# Reading a nanobody interface on RimI, side chain by side chain

A phenylalanine at the end of a helix, close to two aspartates, was the landmark of this site on the ribosomal protein S18 acetylase RimI. The binder was a nanobody, and each variant was made from the best design so far, the incumbent, and compared with it. All structures and binding outcomes here were predicted by computer, not measured.

Target sequence: MEIRPATHDDRDRIREVARETWHDTYDELEAETIDATIDEWYGDDALETAMTKPGTAFLVAEREKEVVGFTHGVVTEEEGDILRLSVHPDYQDEGIGTALYERLREDLQDFNMERMRAIDLASNEEGKGFYEHHGFEVTGEDTVEIGDEERTEVVYTLEL

Starting nanobody: EVQLVESGGGLVQPGGSLRLSCAASGFNIGYYWMSWVRQAPGKGLEWVAVINHDSEYIDYVDSVKGRFTISRDNAKKSLYLQMNSLRAEDTAVYYCARMGPYFPERAVENAVRGQGTLVTVSS

Residues are numbered sequentially along each chain, not by an antibody scheme. At the start, the binder's CDR1 and CDR2 loops lay against target residues including Pro5, His8 and Pro54, while CDR3 reached Ala57, Val75 and Glu77.

## 1. Positions 32 and 102

With aspartate in place of Tyr32 and histidine in place of Tyr102, the binder's predicted affinity fell. Tyr32 in CDR1 had rested against the target's Arg103, while Tyr102 in CDR3 only grazed the target's Pro54, Gly55 and Phe111. The variant had no reliable pose, and neither edit could be blamed alone.

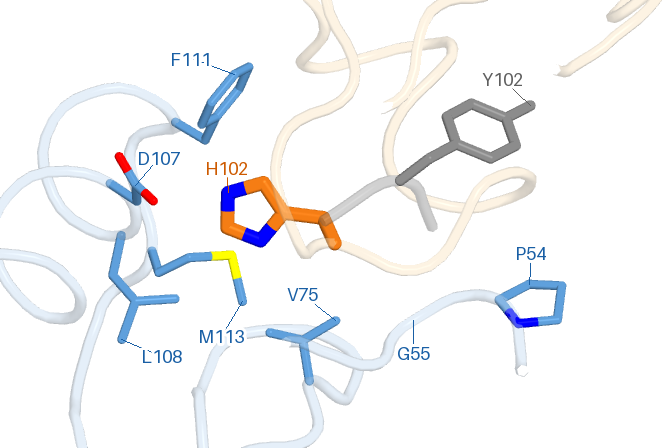
Histidine in place of Tyr102, with the old side chain gray, the new one orange, and target residues including Pro54, Gly55 and Phe111 blue. Dashes in these pictures mark polar contacts in a single prediction; the text goes by what most predictions agree on, which may be fewer bonds.

## 2. Position 101

The next edit was arginine in place of Pro101, and modelled binding worsened. This CDR3 proline had sat against the target's Thr56 and Ala57. No dependable pose emerged, but a long, charged side chain was plausibly too much for that spot.

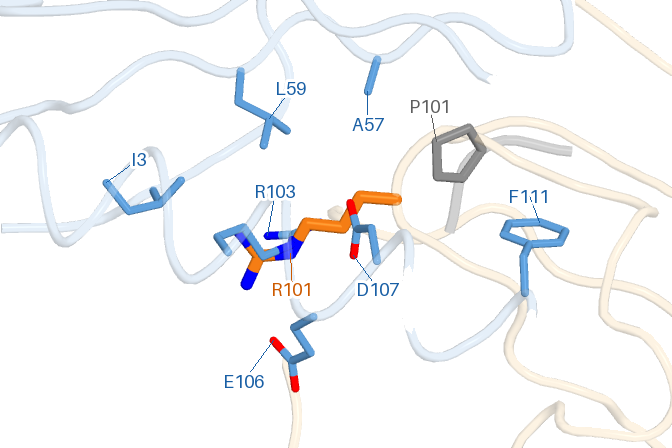
Arginine in place of Pro101, laid onto the earlier pose near the target's Ala57, Leu59 and Asp107.

## 3. Position 100

For isoleucine in place of Gly100, predicted affinity was compromised. The CDR3 glycine had only brushed the target's Phe111, and the variant could not be placed with confidence, so contacts explained little. The loop may have needed glycine's small size or backbone freedom.

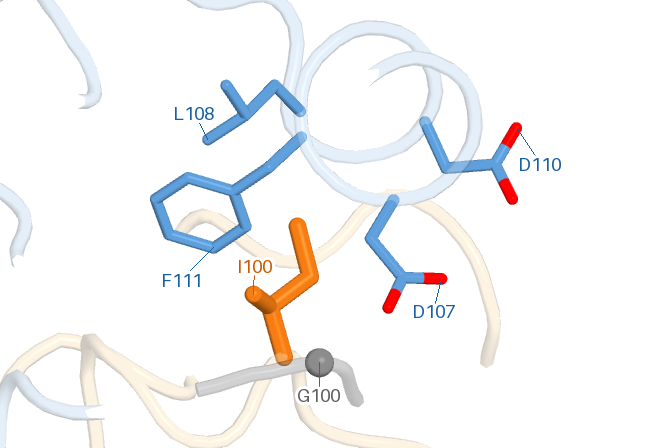
Isoleucine in place of Gly100, beside the target's Asp107, Asp110 and Phe111.

## 4. Position 104

The predicted effect of alanine in place of Pro104 was weaker binding. Contacts did not explain it: this CDR3 proline had no lasting hold on the target, and the variant's pose was uncertain. The starting design remained the incumbent.

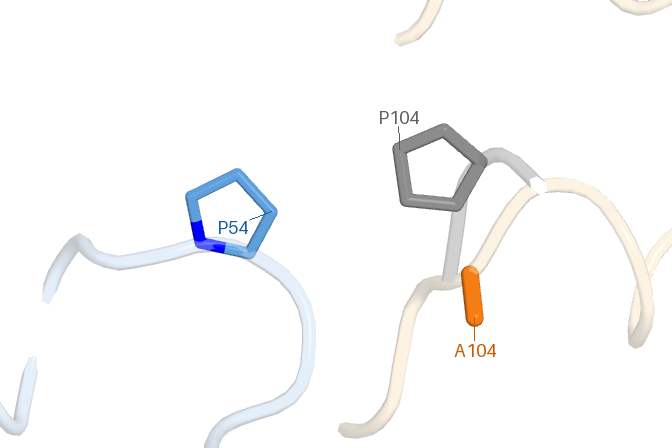
Alanine in place of Pro104, with the target's Pro54.

## 5. Positions 101 and 107

Alanine in place of Pro101 and phenylalanine in place of Ala107, compared with the incumbent, produced much tighter predicted binding. Position 101 traded the target's Thr56 and Ala57 for Leu59 and gained a backbone hydrogen bond to the target's Asp107. Alanine has the backbone NH that proline lacks, which may have allowed this. The binder's Ala107 had made no stable contact, whereas the new ring lay against the target's hydrophobic Phe111 and Met113.

Nearby, the binder's Tyr102 gained packing against the target's Val74 and Leu104, and its Phe103 against Pro54, although its Tyr31 lost a backbone hydrogen bond to Arg103. Both edits were carried forward, their separate contributions unknown.

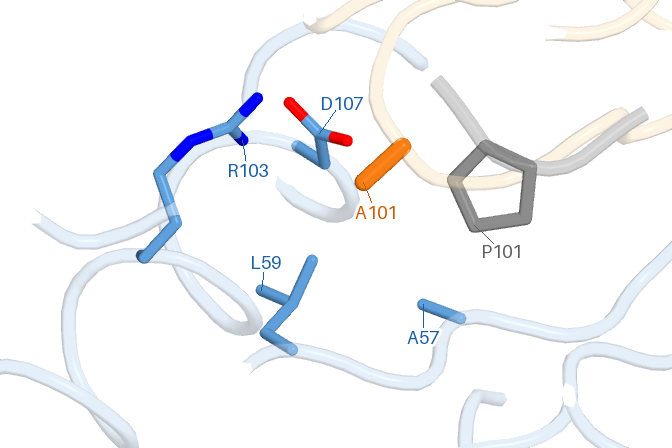
Alanine in place of Pro101, with the old binder laid onto the new pose near the target's Leu59 and Asp107.

## 6. Positions 103 and 104

With tyrosine in place of Phe103 and valine in place of Pro104, computed affinity rose. The phenylalanine had leaned on the target's Pro54; the tyrosine instead formed a backbone-to-backbone hydrogen bond with Gly55, which did not involve its new hydroxyl. The proline had by now come to rest on the target's Phe111, while valine found a nonpolar partner in Val75. The binder's Glu56 also gained contact with the target's Thr52. Either edit might have driven the gain, and both joined the incumbent.

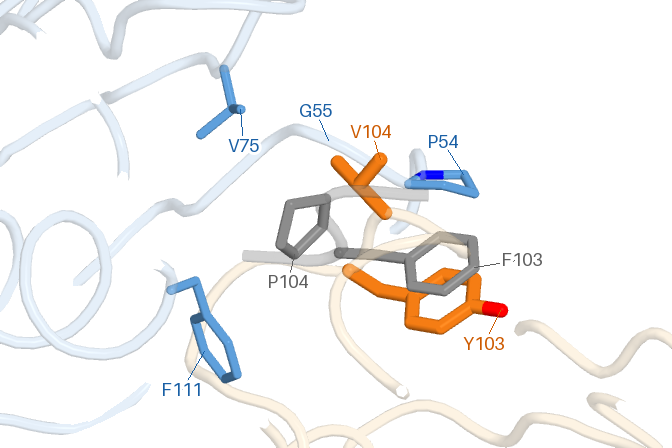
Tyrosine in place of Phe103 and valine in place of Pro104, with the target's Pro54, Gly55, Val75 and Phe111.

## 7. Position 33

Here the edit was glutamate in place of Trp33, and predicted binding worsened sharply. The CDR1 tryptophan had covered the target's Lys53 and Pro54. Glutamate might have paired with the lysine, but no credible pose resulted, suggesting that this patch favored a broad ring over an opposite charge.

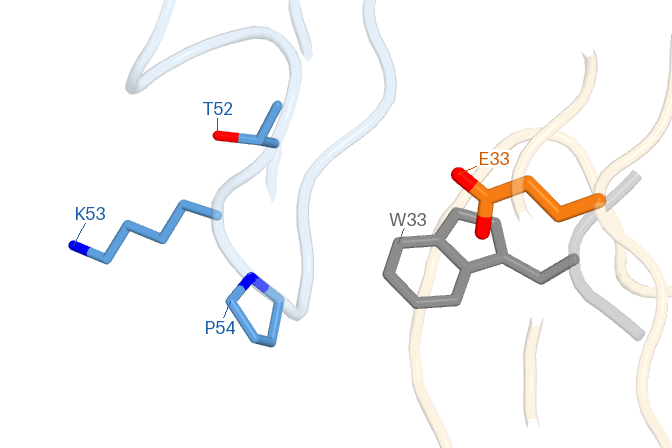
Glutamate in place of Trp33, by the target's Thr52, Lys53 and Pro54.

## 8. Positions 53 and 100

For methionine in place of His53 with isoleucine in place of Gly100, expected affinity was badly compromised. His53 in CDR2 had met the target's Pro5, and Gly100 had skimmed the target's Arg103, Asp107 and Phe111. The new pose was unreliable. Isoleucine had already been unfavorable alone, making it the likelier cause, though methionine could not be cleared.

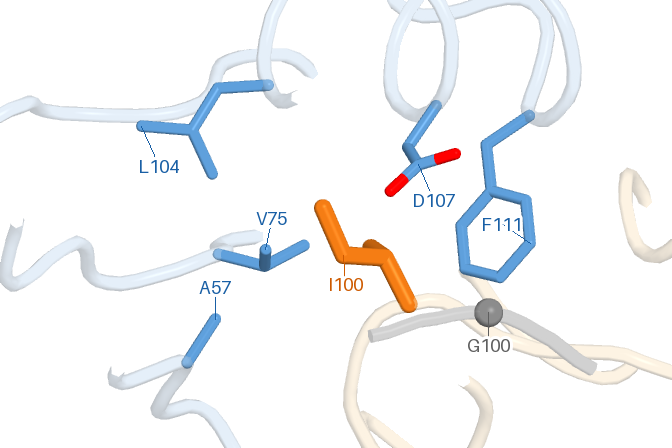
Isoleucine in place of Gly100, near the target's Leu104, Asp107 and Phe111.

## 9. Positions 103 and 106

The modelled effect of lysine in place of Tyr103 and glutamate in place of Arg106 was far weaker binding. Lysine hydrogen-bonded to the backbone of the target's Thr56, replacing the link to Gly55. Arg106 had bonded to the backbone of the target's Glu77, but glutamate found no steady partner, perhaps repelled by that acidic residue.

The pose also shifted. The binder's Tyr31, Trp33 and His53 lost contacts with the target's Glu2, Lys53 and Pro5 respectively, and new contacts with the target's Pro5, Thr7 and His8 apparently did not compensate.

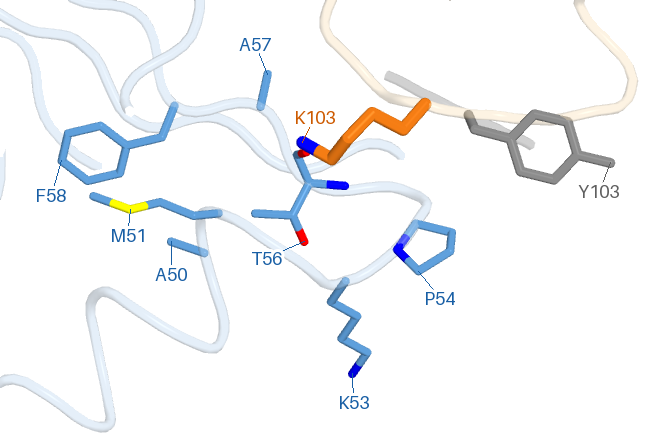
Lysine in place of Tyr103, near the target's Pro54, Thr56 and Ala57.

## 10. Position 53

Phenylalanine in place of His53, set against the incumbent, produced tighter modelled binding. Both rings lay on the target's Pro5, so no new contact explained the gain. A less polar ring probably suited proline's hydrocarbon surface better. This variant became the incumbent.

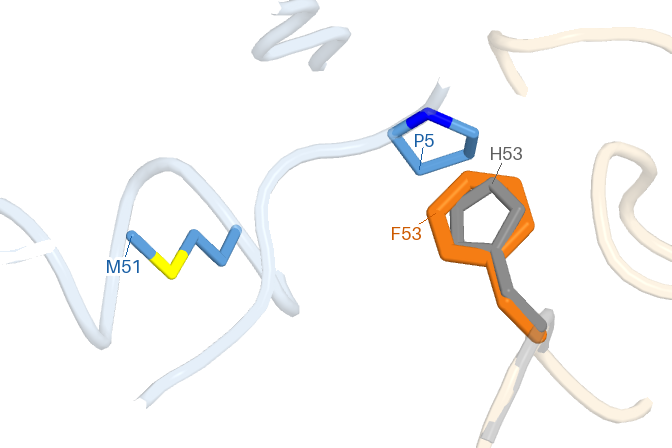
Phenylalanine in place of His53, with the target's Pro5 and Met51.

## 11. Position 100

With arginine in place of Gly100, predicted affinity fell steeply. Glycine had lightly touched the target's Arg103, Asp107 and Phe111, and despite the acidic partners nearby, arginine yielded no trustworthy pose. Together with the isoleucine result, this pointed to limited room or a need for glycine's flexibility.

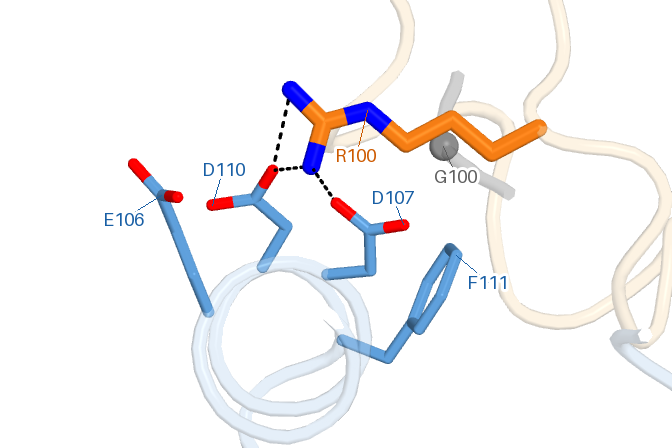
Arginine in place of Gly100, by the target's Glu106, Asp107, Asp110 and Phe111.

## 12. Positions 98 and 99

This variant carried glycine in place of Arg98 and isoleucine in place of Met99, and computed binding worsened greatly. Arg98 had formed a salt bridge with the target's Asp110 in the starting design, but in the incumbent both binder residues merely grazed Phe111. Those contacts explained little, and the new pose was uncertain. One or both residues may have supported the base of CDR3.

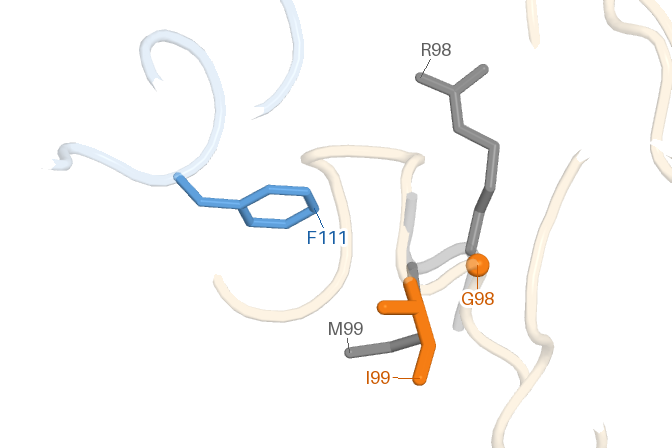
Glycine in place of Arg98 and isoleucine in place of Met99, laid onto the earlier pose beside the target's Phe111.

## 13. Position 102

For phenylalanine in place of Tyr102, predicted affinity was essentially unaltered. The ring kept its seat among the target's Thr56, Ala57, Gly73, Val74, Val75, Leu104 and Asp107, and the backbone hydrogen bond to Asp107 survived. Contact with the target's Leu108 lapsed, as did packing of the binder's Tyr31 against Glu2. The hydroxyl seemed dispensable, but the incumbent kept its tyrosine.

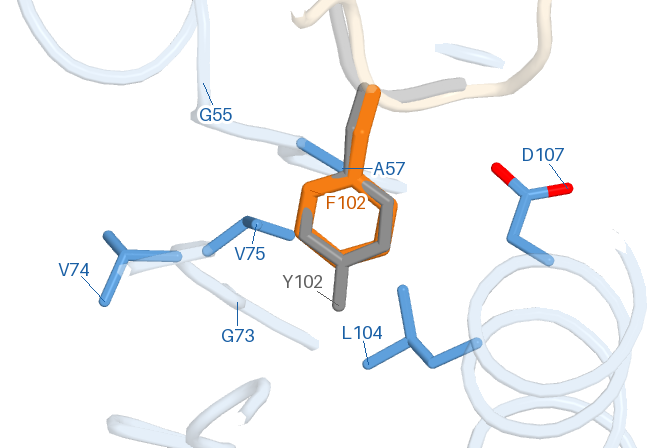
Phenylalanine in place of Tyr102, among the target's Ala57, Val74, Val75, Leu104 and Asp107.

## 14. Positions 106 and 111

The computed effect of isoleucine in place of Arg106 and proline in place of Ala111 was much weaker binding. Isoleucine exchanged the hydrogen bond to the target's Glu77 backbone for packing against Val75 and Phe111, while proline lost alanine's faint touch on Phe111.

The binder's Tyr102 and Val108 also picked up the target's Phe111, but its Phe107 let go of Phe111 and Met113, and its Trp33 of Lys53. The new hydrophobic contacts seemed to have displaced more useful ones, though neither edit was tested alone.

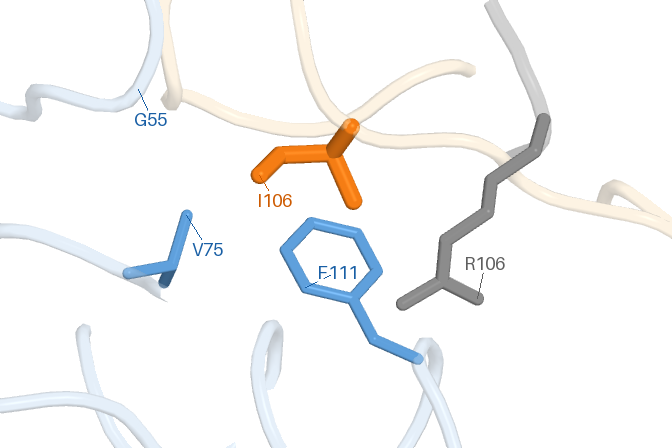
Isoleucine in place of Arg106, with the old binder laid onto the new pose near the target's Val75 and Phe111.

## 15. Positions 99 and 102

Tryptophan in place of Met99 and asparagine in place of Tyr102, compared with the incumbent, produced far looser predicted binding. Met99 had scarcely reached the target's Phe111, whereas Tyr102 had filled the space between the target's strands and helix. No convincing pose remained. Small, polar asparagine probably could not replace the ring, and tryptophan's bulk may also have interfered.

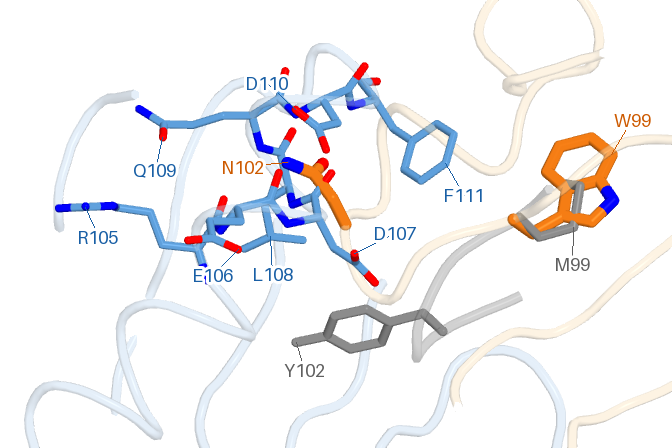
Tryptophan in place of Met99 and asparagine in place of Tyr102, laid onto the earlier pose near the target's Asp107, Leu108 and Phe111.

## What the predictions favored

The best design was variant 10, predicted to bind far better than the start. It carried Phe53, Ala101, Tyr103, Val104 and Phe107.

Final nanobody: EVQLVESGGGLVQPGGSLRLSCAASGFNIGYYWMSWVRQAPGKGLEWVAVINFDSEYIDYVDSVKGRFTISRDNAKKSLYLQMNSLRAEDTAVYYCARMGAYYVERFVENAVRGQGTLVTVSS

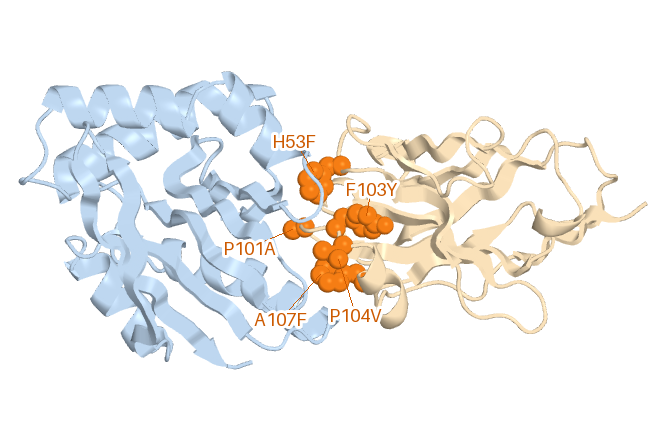
The whole final complex, with the target pale blue, the binder pale orange, and side chains that differ from the start as orange spheres.

The predictions favored a CDR3 with an aromatic ring at 102, seated between the target's strands and helix, and small residues before it: glycine at 100 and alanine at 101, whose backbone bonded to the target's Asp107. That alanine arrived with phenylalanine at 107, which covered the target's Phe111 and Met113. Tyrosine at 103 and valine at 104 were likewise favored as a pair, while arginine at 106 held the backbone of the target's Glu77. In the other loops, rings met target prolines: the binder's Tyr31 and Phe53 on Pro5, and its Trp33 and Tyr57 on Pro54.

The predictions argued against bulk at 100, arginine at 101 and glutamate at 33. Paired edits that removed Arg98 or Arg106, or put a smaller polar residue at 102, also fared poorly. On this surface, a nearby opposite charge was a weaker guide than the fit of a side chain to the space available.